Much of this binding site was charged. Acidic and basic side chains lay among small nonpolar patches on a surface built from helices, strands and loops, so a binder had to cover the hydrocarbon without stranding polar groups that would otherwise be satisfied by water. The target was the molybdopterin synthase sulfur carrier subunit from Opitutae, and the binder was a nanobody. All structures and binding effects described here were computed, not measured, and may be mistaken.

Target sequence: MQITFRYTSQLATAAGAAEEMVEVENGSSLVDLLRDLAAKHDTDFSKFVVDKDGNVAPTLVVAVNGSQVSFEELVSLDKDSEVMLITPMSGG

Starting nanobody: QVQLQESGGGLVQPGGSLRLSCAASGSISSYLALGWYRQPPGKQREWVATISSSGVTMYADSVKGRFAISRDNAKNTVYLQMNDLKPEDTAVYYCNAFGPDDRSWGQGTQVTVSS

Co-folded model of the target and the binder:
Amino acid sequence: MQITFRYTSQLATAAGAAEEMVEVENGSSLVDLLRDLAAKHDTDFSKFVVDKDGNVAPTLVVAVNGSQVSFEELVSLDKDSEVMLITPMSGG
Amino acid sequence: QVQLQESGGGLVQPGGSLRLSCAASGSISSYLALGWYRQPPGKQREWVATISSSGVTMYADSVKGRFAISRDNAKNTVYLQMNDLKPEDTAVYYCNAFGPDDRSWGQGTQVTVSS
């Protein structure tokens, strides 16, 4: 299945694009996809996506098809989806 | 930091197959993800595929349906099965291990697809 990642602010700059599409297996865990995505990119990107323990960065907001998701429970994707990665404002 | 060594490259005709291996000097289970990249002649390195610690995979569109990444934690090895090879797949292929604090690269293995 195809996943479209969309980026805001510093993530778009670090990725060099506002979006990218990747091919993944049905039922893939979103946390693992974010780890794969962080691994694909450089440190300027990965620091906003995963923390030092390999968990989703606490400041990252993730929306799947327009709905914010929580990582307190397993989140799996089973269809073509749009995943937006939102960094908090500010900072700088 | 783990040391990575790729193998399995070679010369192959279009439509052929190769299986690349990436042997690690230590445990790969502690890394968040492992991946394959390639550098075509005269071009910048490009991403090919990534596999997470739990086995979730992600592929570049250009290799979709032709390449498969896999891992064997007991052997500390990552594989790239390459099928239906095309001349544009010609590159040096690099293995990579990603953790929160470090990233390790192999030395690369040459794949040449030519009649």

Residues are numbered sequentially along each chain, not by an antibody scheme. Each mutant was made from, and compared with, the best design so far, called the incumbent.

## Serine at 33

The CDR1 edit A33S was predicted to impair binding. The alanine had only grazed target R35, D36 and A39, whereas serine hydrogen-bonded to the side chain and backbone of D36. These bonds may not have repaid the cost of stripping water from the hydroxyl.

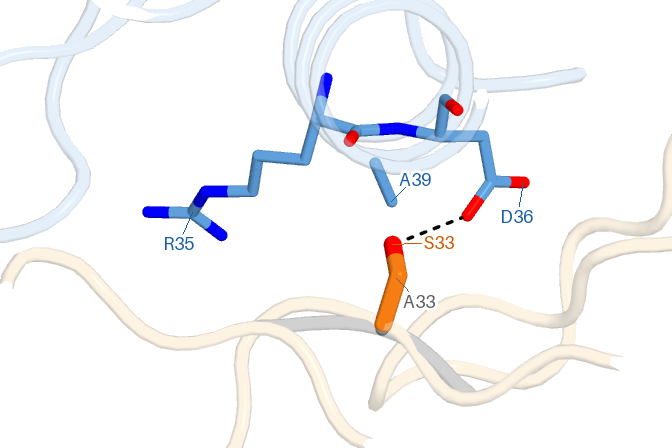
A33S is shown beside target R35, D36 and A39, with the old side chain gray, the new one orange and the target's residues blue. Dashes in these pictures mark polar contacts in a single prediction; the description keeps to bonds found in a majority of the models.

## Lysine at 33

A33K was predicted to impair binding severely. Lysine might have paired with target D36, but no reliable complex emerged. A long, charged side chain probably could not fit where a methyl group had faced the helix.

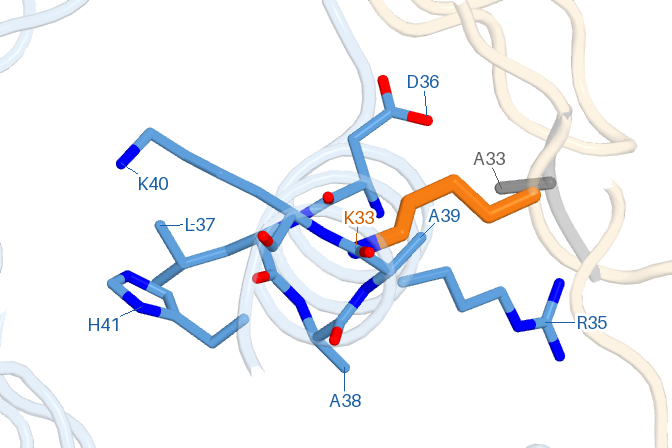
A33K is laid onto the incumbent's pose near target R35, D36, A39 and K40.

## Histidine at 33

For A33H, the prediction was a large impairment of binding. The mutant could not be placed with confidence, which suggested too little room for a ring against target R35, D36 and A39.

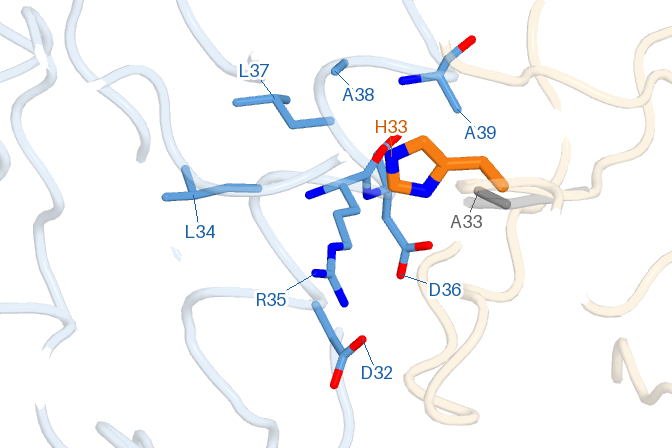
A33H is overlaid on the incumbent's pose near target D32, R35, D36 and A39.

## Proline at 33

A33P was also predicted to impair binding greatly, and its placement was uncertain. Proline is compact, but it lacks an amide hydrogen and restricts the backbone, so it may have distorted CDR1. Alanine stayed.

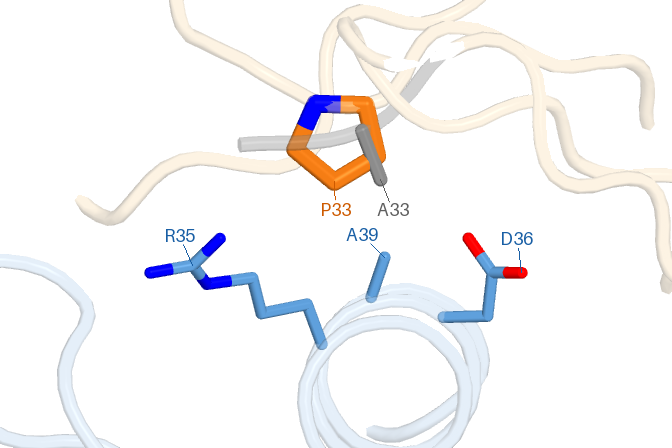
A33P is set on the incumbent's pose beside target R35, D36 and A39.

## Phenylalanine at 58

The CDR2 edit M58F was predicted to impair binding sharply. Methionine had nestled against target V22, D36 and L37, while the mutant yielded no trustworthy structure. A rigid ring was presumably unable to follow a contour that suited a flexible, unbranched chain.

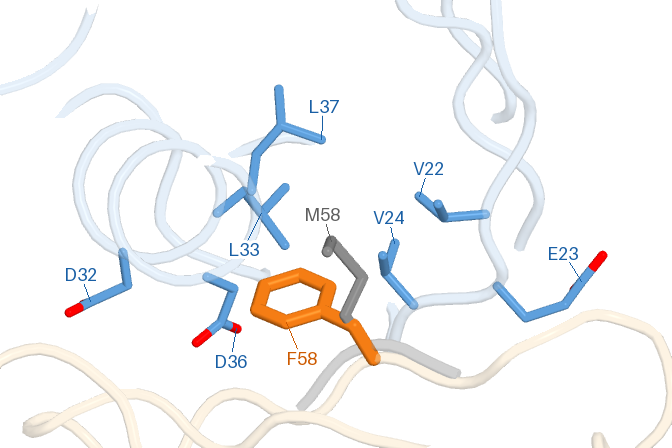
M58F is laid onto the incumbent's pose among target V22, V24, L33, D36 and L37.

## Tyrosine at 100

P100Y, in CDR3, was predicted to improve binding, and this mutant became the incumbent. Proline had touched only target K52, but tyrosine lay along V50, D51 and K52, plausibly covering more of that loop. Elsewhere, binder M58 gained contact with target V24, and binder F98 lost contact with target V50.

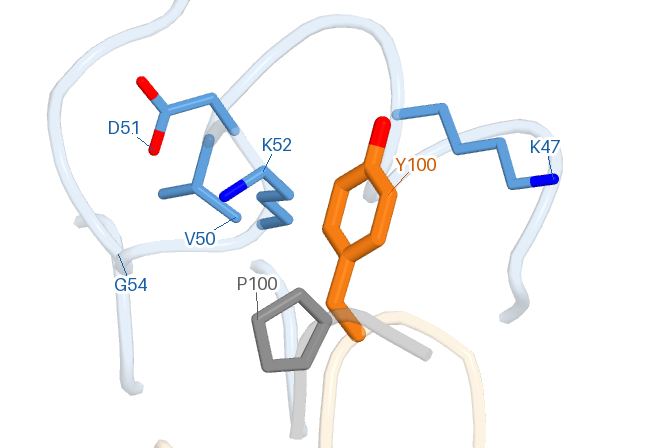
P100Y is shown with target K47, V50, D51, K52 and G54.

## Glutamine at 59

The CDR2 edit Y59Q left predicted binding essentially unchanged. The backbone-to-backbone hydrogen bond with target E23 survived, as it needs no particular side chain. Glutamine also leaned against E23, to no evident benefit, and tyrosine was kept.

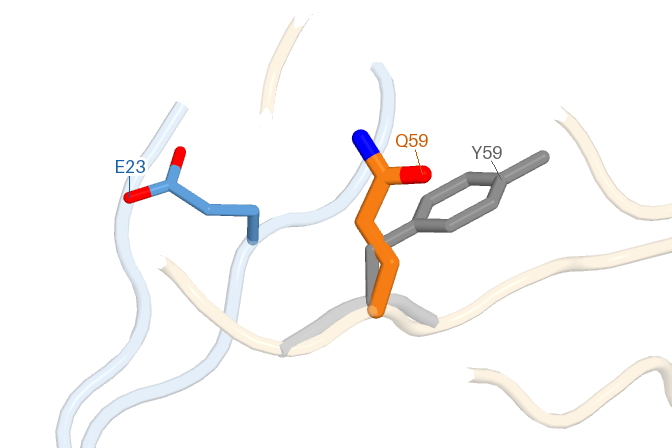
Y59Q is shown beside target E23.

## Serine at 56

V56S, in CDR2, was predicted to impair binding heavily. Valine had rested against target D32 and L33. Serine hydrogen-bonded to D32 but gave up L33, and binder S52 lost its own bond to D32. Binder M58 newly touched target F5 and L33, yet this apparently could not make up for exchanging a nonpolar contact for a polar one.

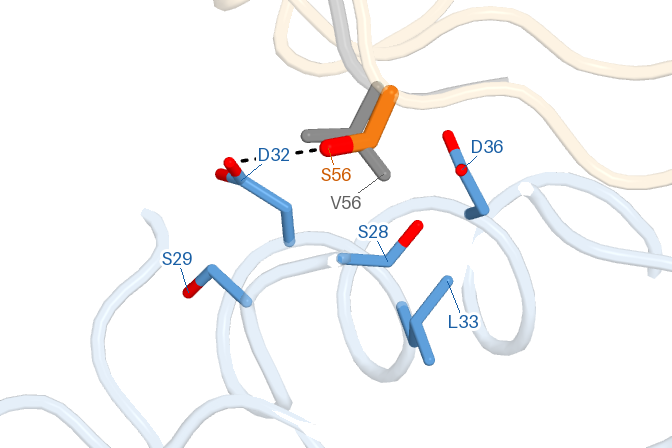
V56S is shown with target S29, D32, L33 and D36.

## Arginine at 54

With S54R, also in CDR2, predicted binding held about level. Serine's hydrogen bond to target D32 gave way to a salt bridge and close contact, and binder S53 gained a hydrogen bond to target R35. Desolvating and ordering the arginine may have cancelled these gains. Serine remained.

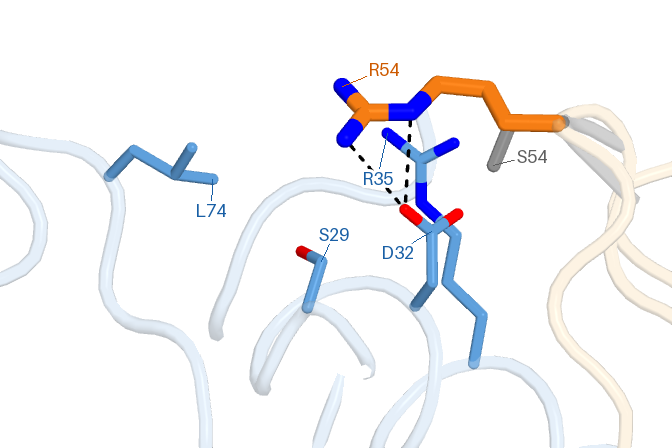
S54R is shown with target S29, D32, R35 and L74.

## Tryptophan at 59

Y59W was predicted to improve binding and joined Y100 in a new incumbent. Tryptophan kept the backbone bond to target E23 and spread across E23, V24 and E25. Its broader coverage probably supplied what tyrosine and glutamine had not, even though binder Y37 lost a hydrogen bond to the backbone of target K40.

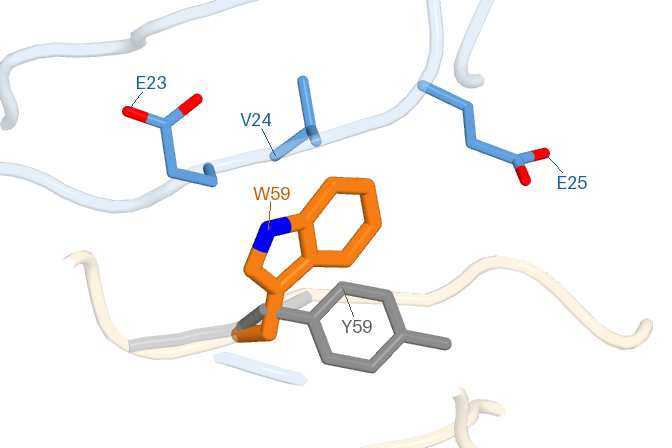
Y59W is shown with target E23, V24 and E25.

## Glycine at 103

The CDR3 edit R103G was predicted to impair binding. Arginine had hydrogen-bonded to the backbone of target A38, A39 and H41, and glycine made no lasting contact. Carbonyls left free at the end of a helix are natural partners for a guanidinium group, which likely explained the loss.

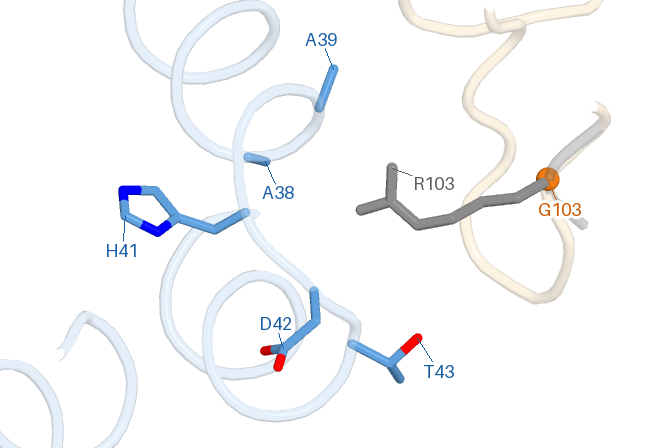
R103G is shown with target A38, A39, H41, D42 and T43.

## Proline at 100

The reversion Y100P made little difference to predicted binding. Contact shrank from target V50, D51 and K52 to K52 alone, while binder Y37 regained its bond to the backbone of target K40. Tyrosine's earlier advantage was thus not evident with W59 present, and the contacts did not settle why. The incumbent kept Y100.

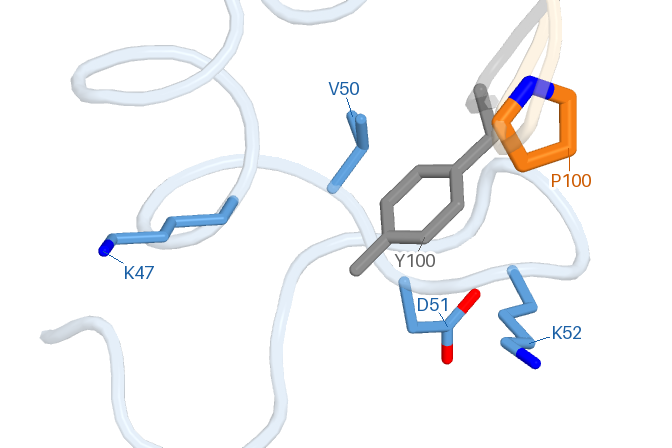
Y100P is shown with target K47, V50, D51 and K52.

## Isoleucine at 98

F98I, in CDR3, was predicted to impair binding drastically. Phenylalanine had covered target A38, A39 and S46, but isoleucine reached only A39. Binder L32 lost touch with target G54, and binder Y37 and R103 lost their bonds to the backbone of target A39, although Y37 regained its bond to target K40. The ring seemed to help seat its neighbours as well as itself.

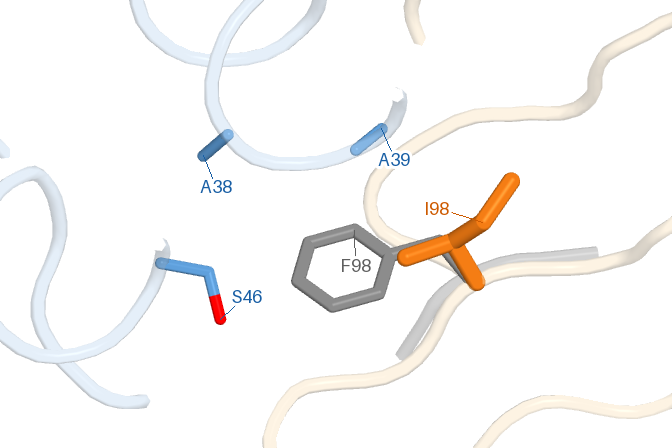
F98I is shown with target A38, A39 and S46.

## Glutamine at 103

R103Q was predicted to impair binding. Glutamine merely brushed target A39 and H41, and arginine's hydrogen bonds to the target backbone were gone. Taken with the glycine mutant, this suggested that the position needed arginine's reach, its charge or both.

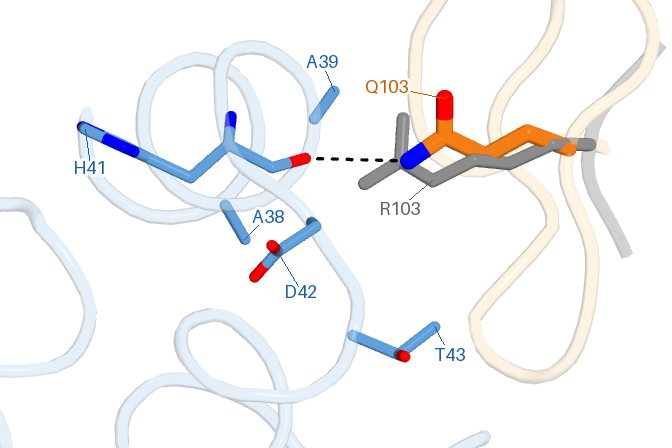
R103Q is shown with target A38, A39, H41, D42 and T43.

## Phenylalanine at 100

Y100F was predicted to leave binding much as it was. The ring still covered target V50, D51 and K52 and also touched K47, while binder Y37 recovered its bond to the backbone of target K40. The hydroxyl appeared dispensable, but the incumbent was not displaced.

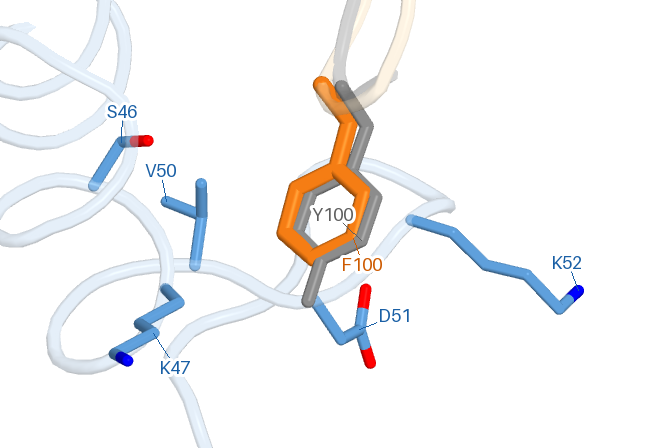
Y100F is shown with target S46, K47, V50, D51 and K52.

## Arginine at 58

A large impairment of binding was predicted for M58R. In the incumbent, methionine sat among target V22, V24, D36, L37 and K40, but with arginine no dependable arrangement was found. Forcing a bulky charged group into this partly nonpolar hollow probably cost more than pairing with D36 could return.

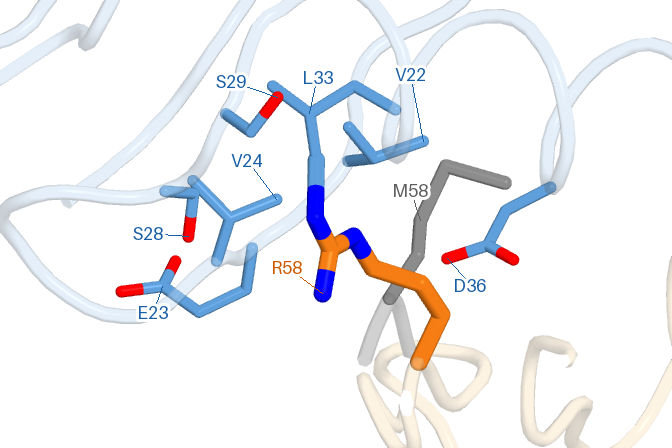
M58R is laid onto the incumbent's pose near target V22, V24, L33 and D36.

## Arginine at 53

The CDR2 edit S53R had no appreciable effect on predicted binding and was not kept. Serine had scarcely met target R35. Arginine hydrogen-bonded to the backbone of target D53, and binder Y37 regained its bond to target K40, but the new positive charge lay near R35, which may have offset both gains.

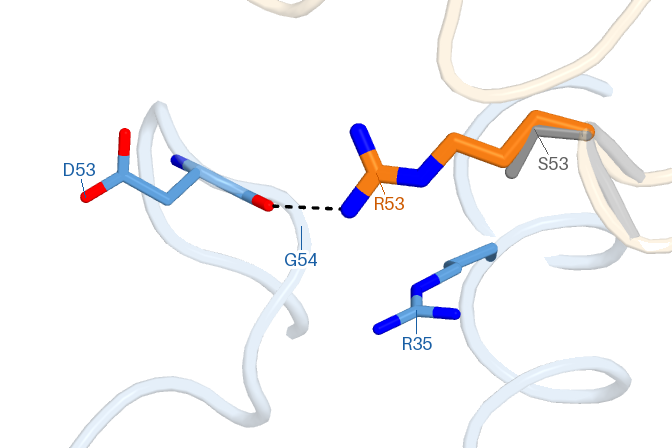
S53R is shown with target R35, D53 and G54.

## What the target wanted

The best design overall was Y59W/P100Y. It was predicted to bind far better than the starting nanobody, through a confidently modelled interface.

Final nanobody: QVQLQESGGGLVQPGGSLRLSCAASGSISSYLALGWYRQPPGKQREWVATISSSGVTMWADSVKGRFAISRDNAKNTVYLQMNDLKPEDTAVYYCNAFGYDDRSWGQGTQVTVSS

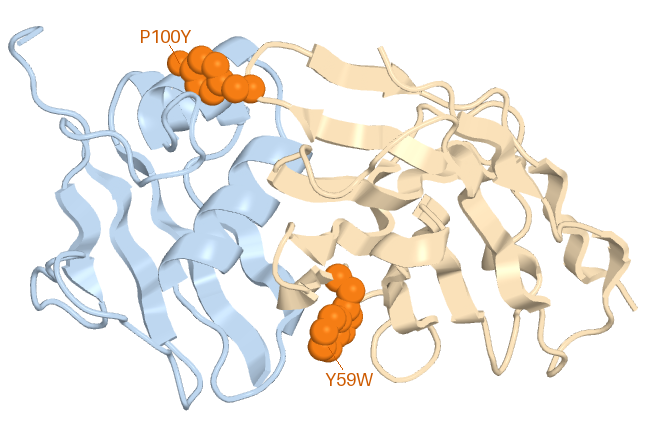
The whole final complex is shown with the target pale blue, the binder pale orange and the side chains that differ from the start as orange spheres.

The predictions favored a closely fitted core on the binder: alanine at 33 facing the helix, nonpolar valine at 56 against target L33, flexible methionine at 58 among target V22, V24 and L37, and an aromatic ring at 98 over target A38, A39 and S46. They also favored arginine at 103 to engage the target backbone around A39.

Gains came where larger rings covered more surface. Tryptophan at binder position 59 was favored along target E23 to E25. Tyrosine at 100 helped when introduced, although phenylalanine and even proline did about as well once W59 was present.

Arginine at binder position 53 or 54 was tolerated but unrewarded. The changes to avoid were bulk, a hydroxyl or proline at 33, serine at 56, a ring or a charge at 58, and shorter side chains at 98 or 103. On this charged surface, the predictions favored a good fit over additional hydrogen bonds and salt bridges.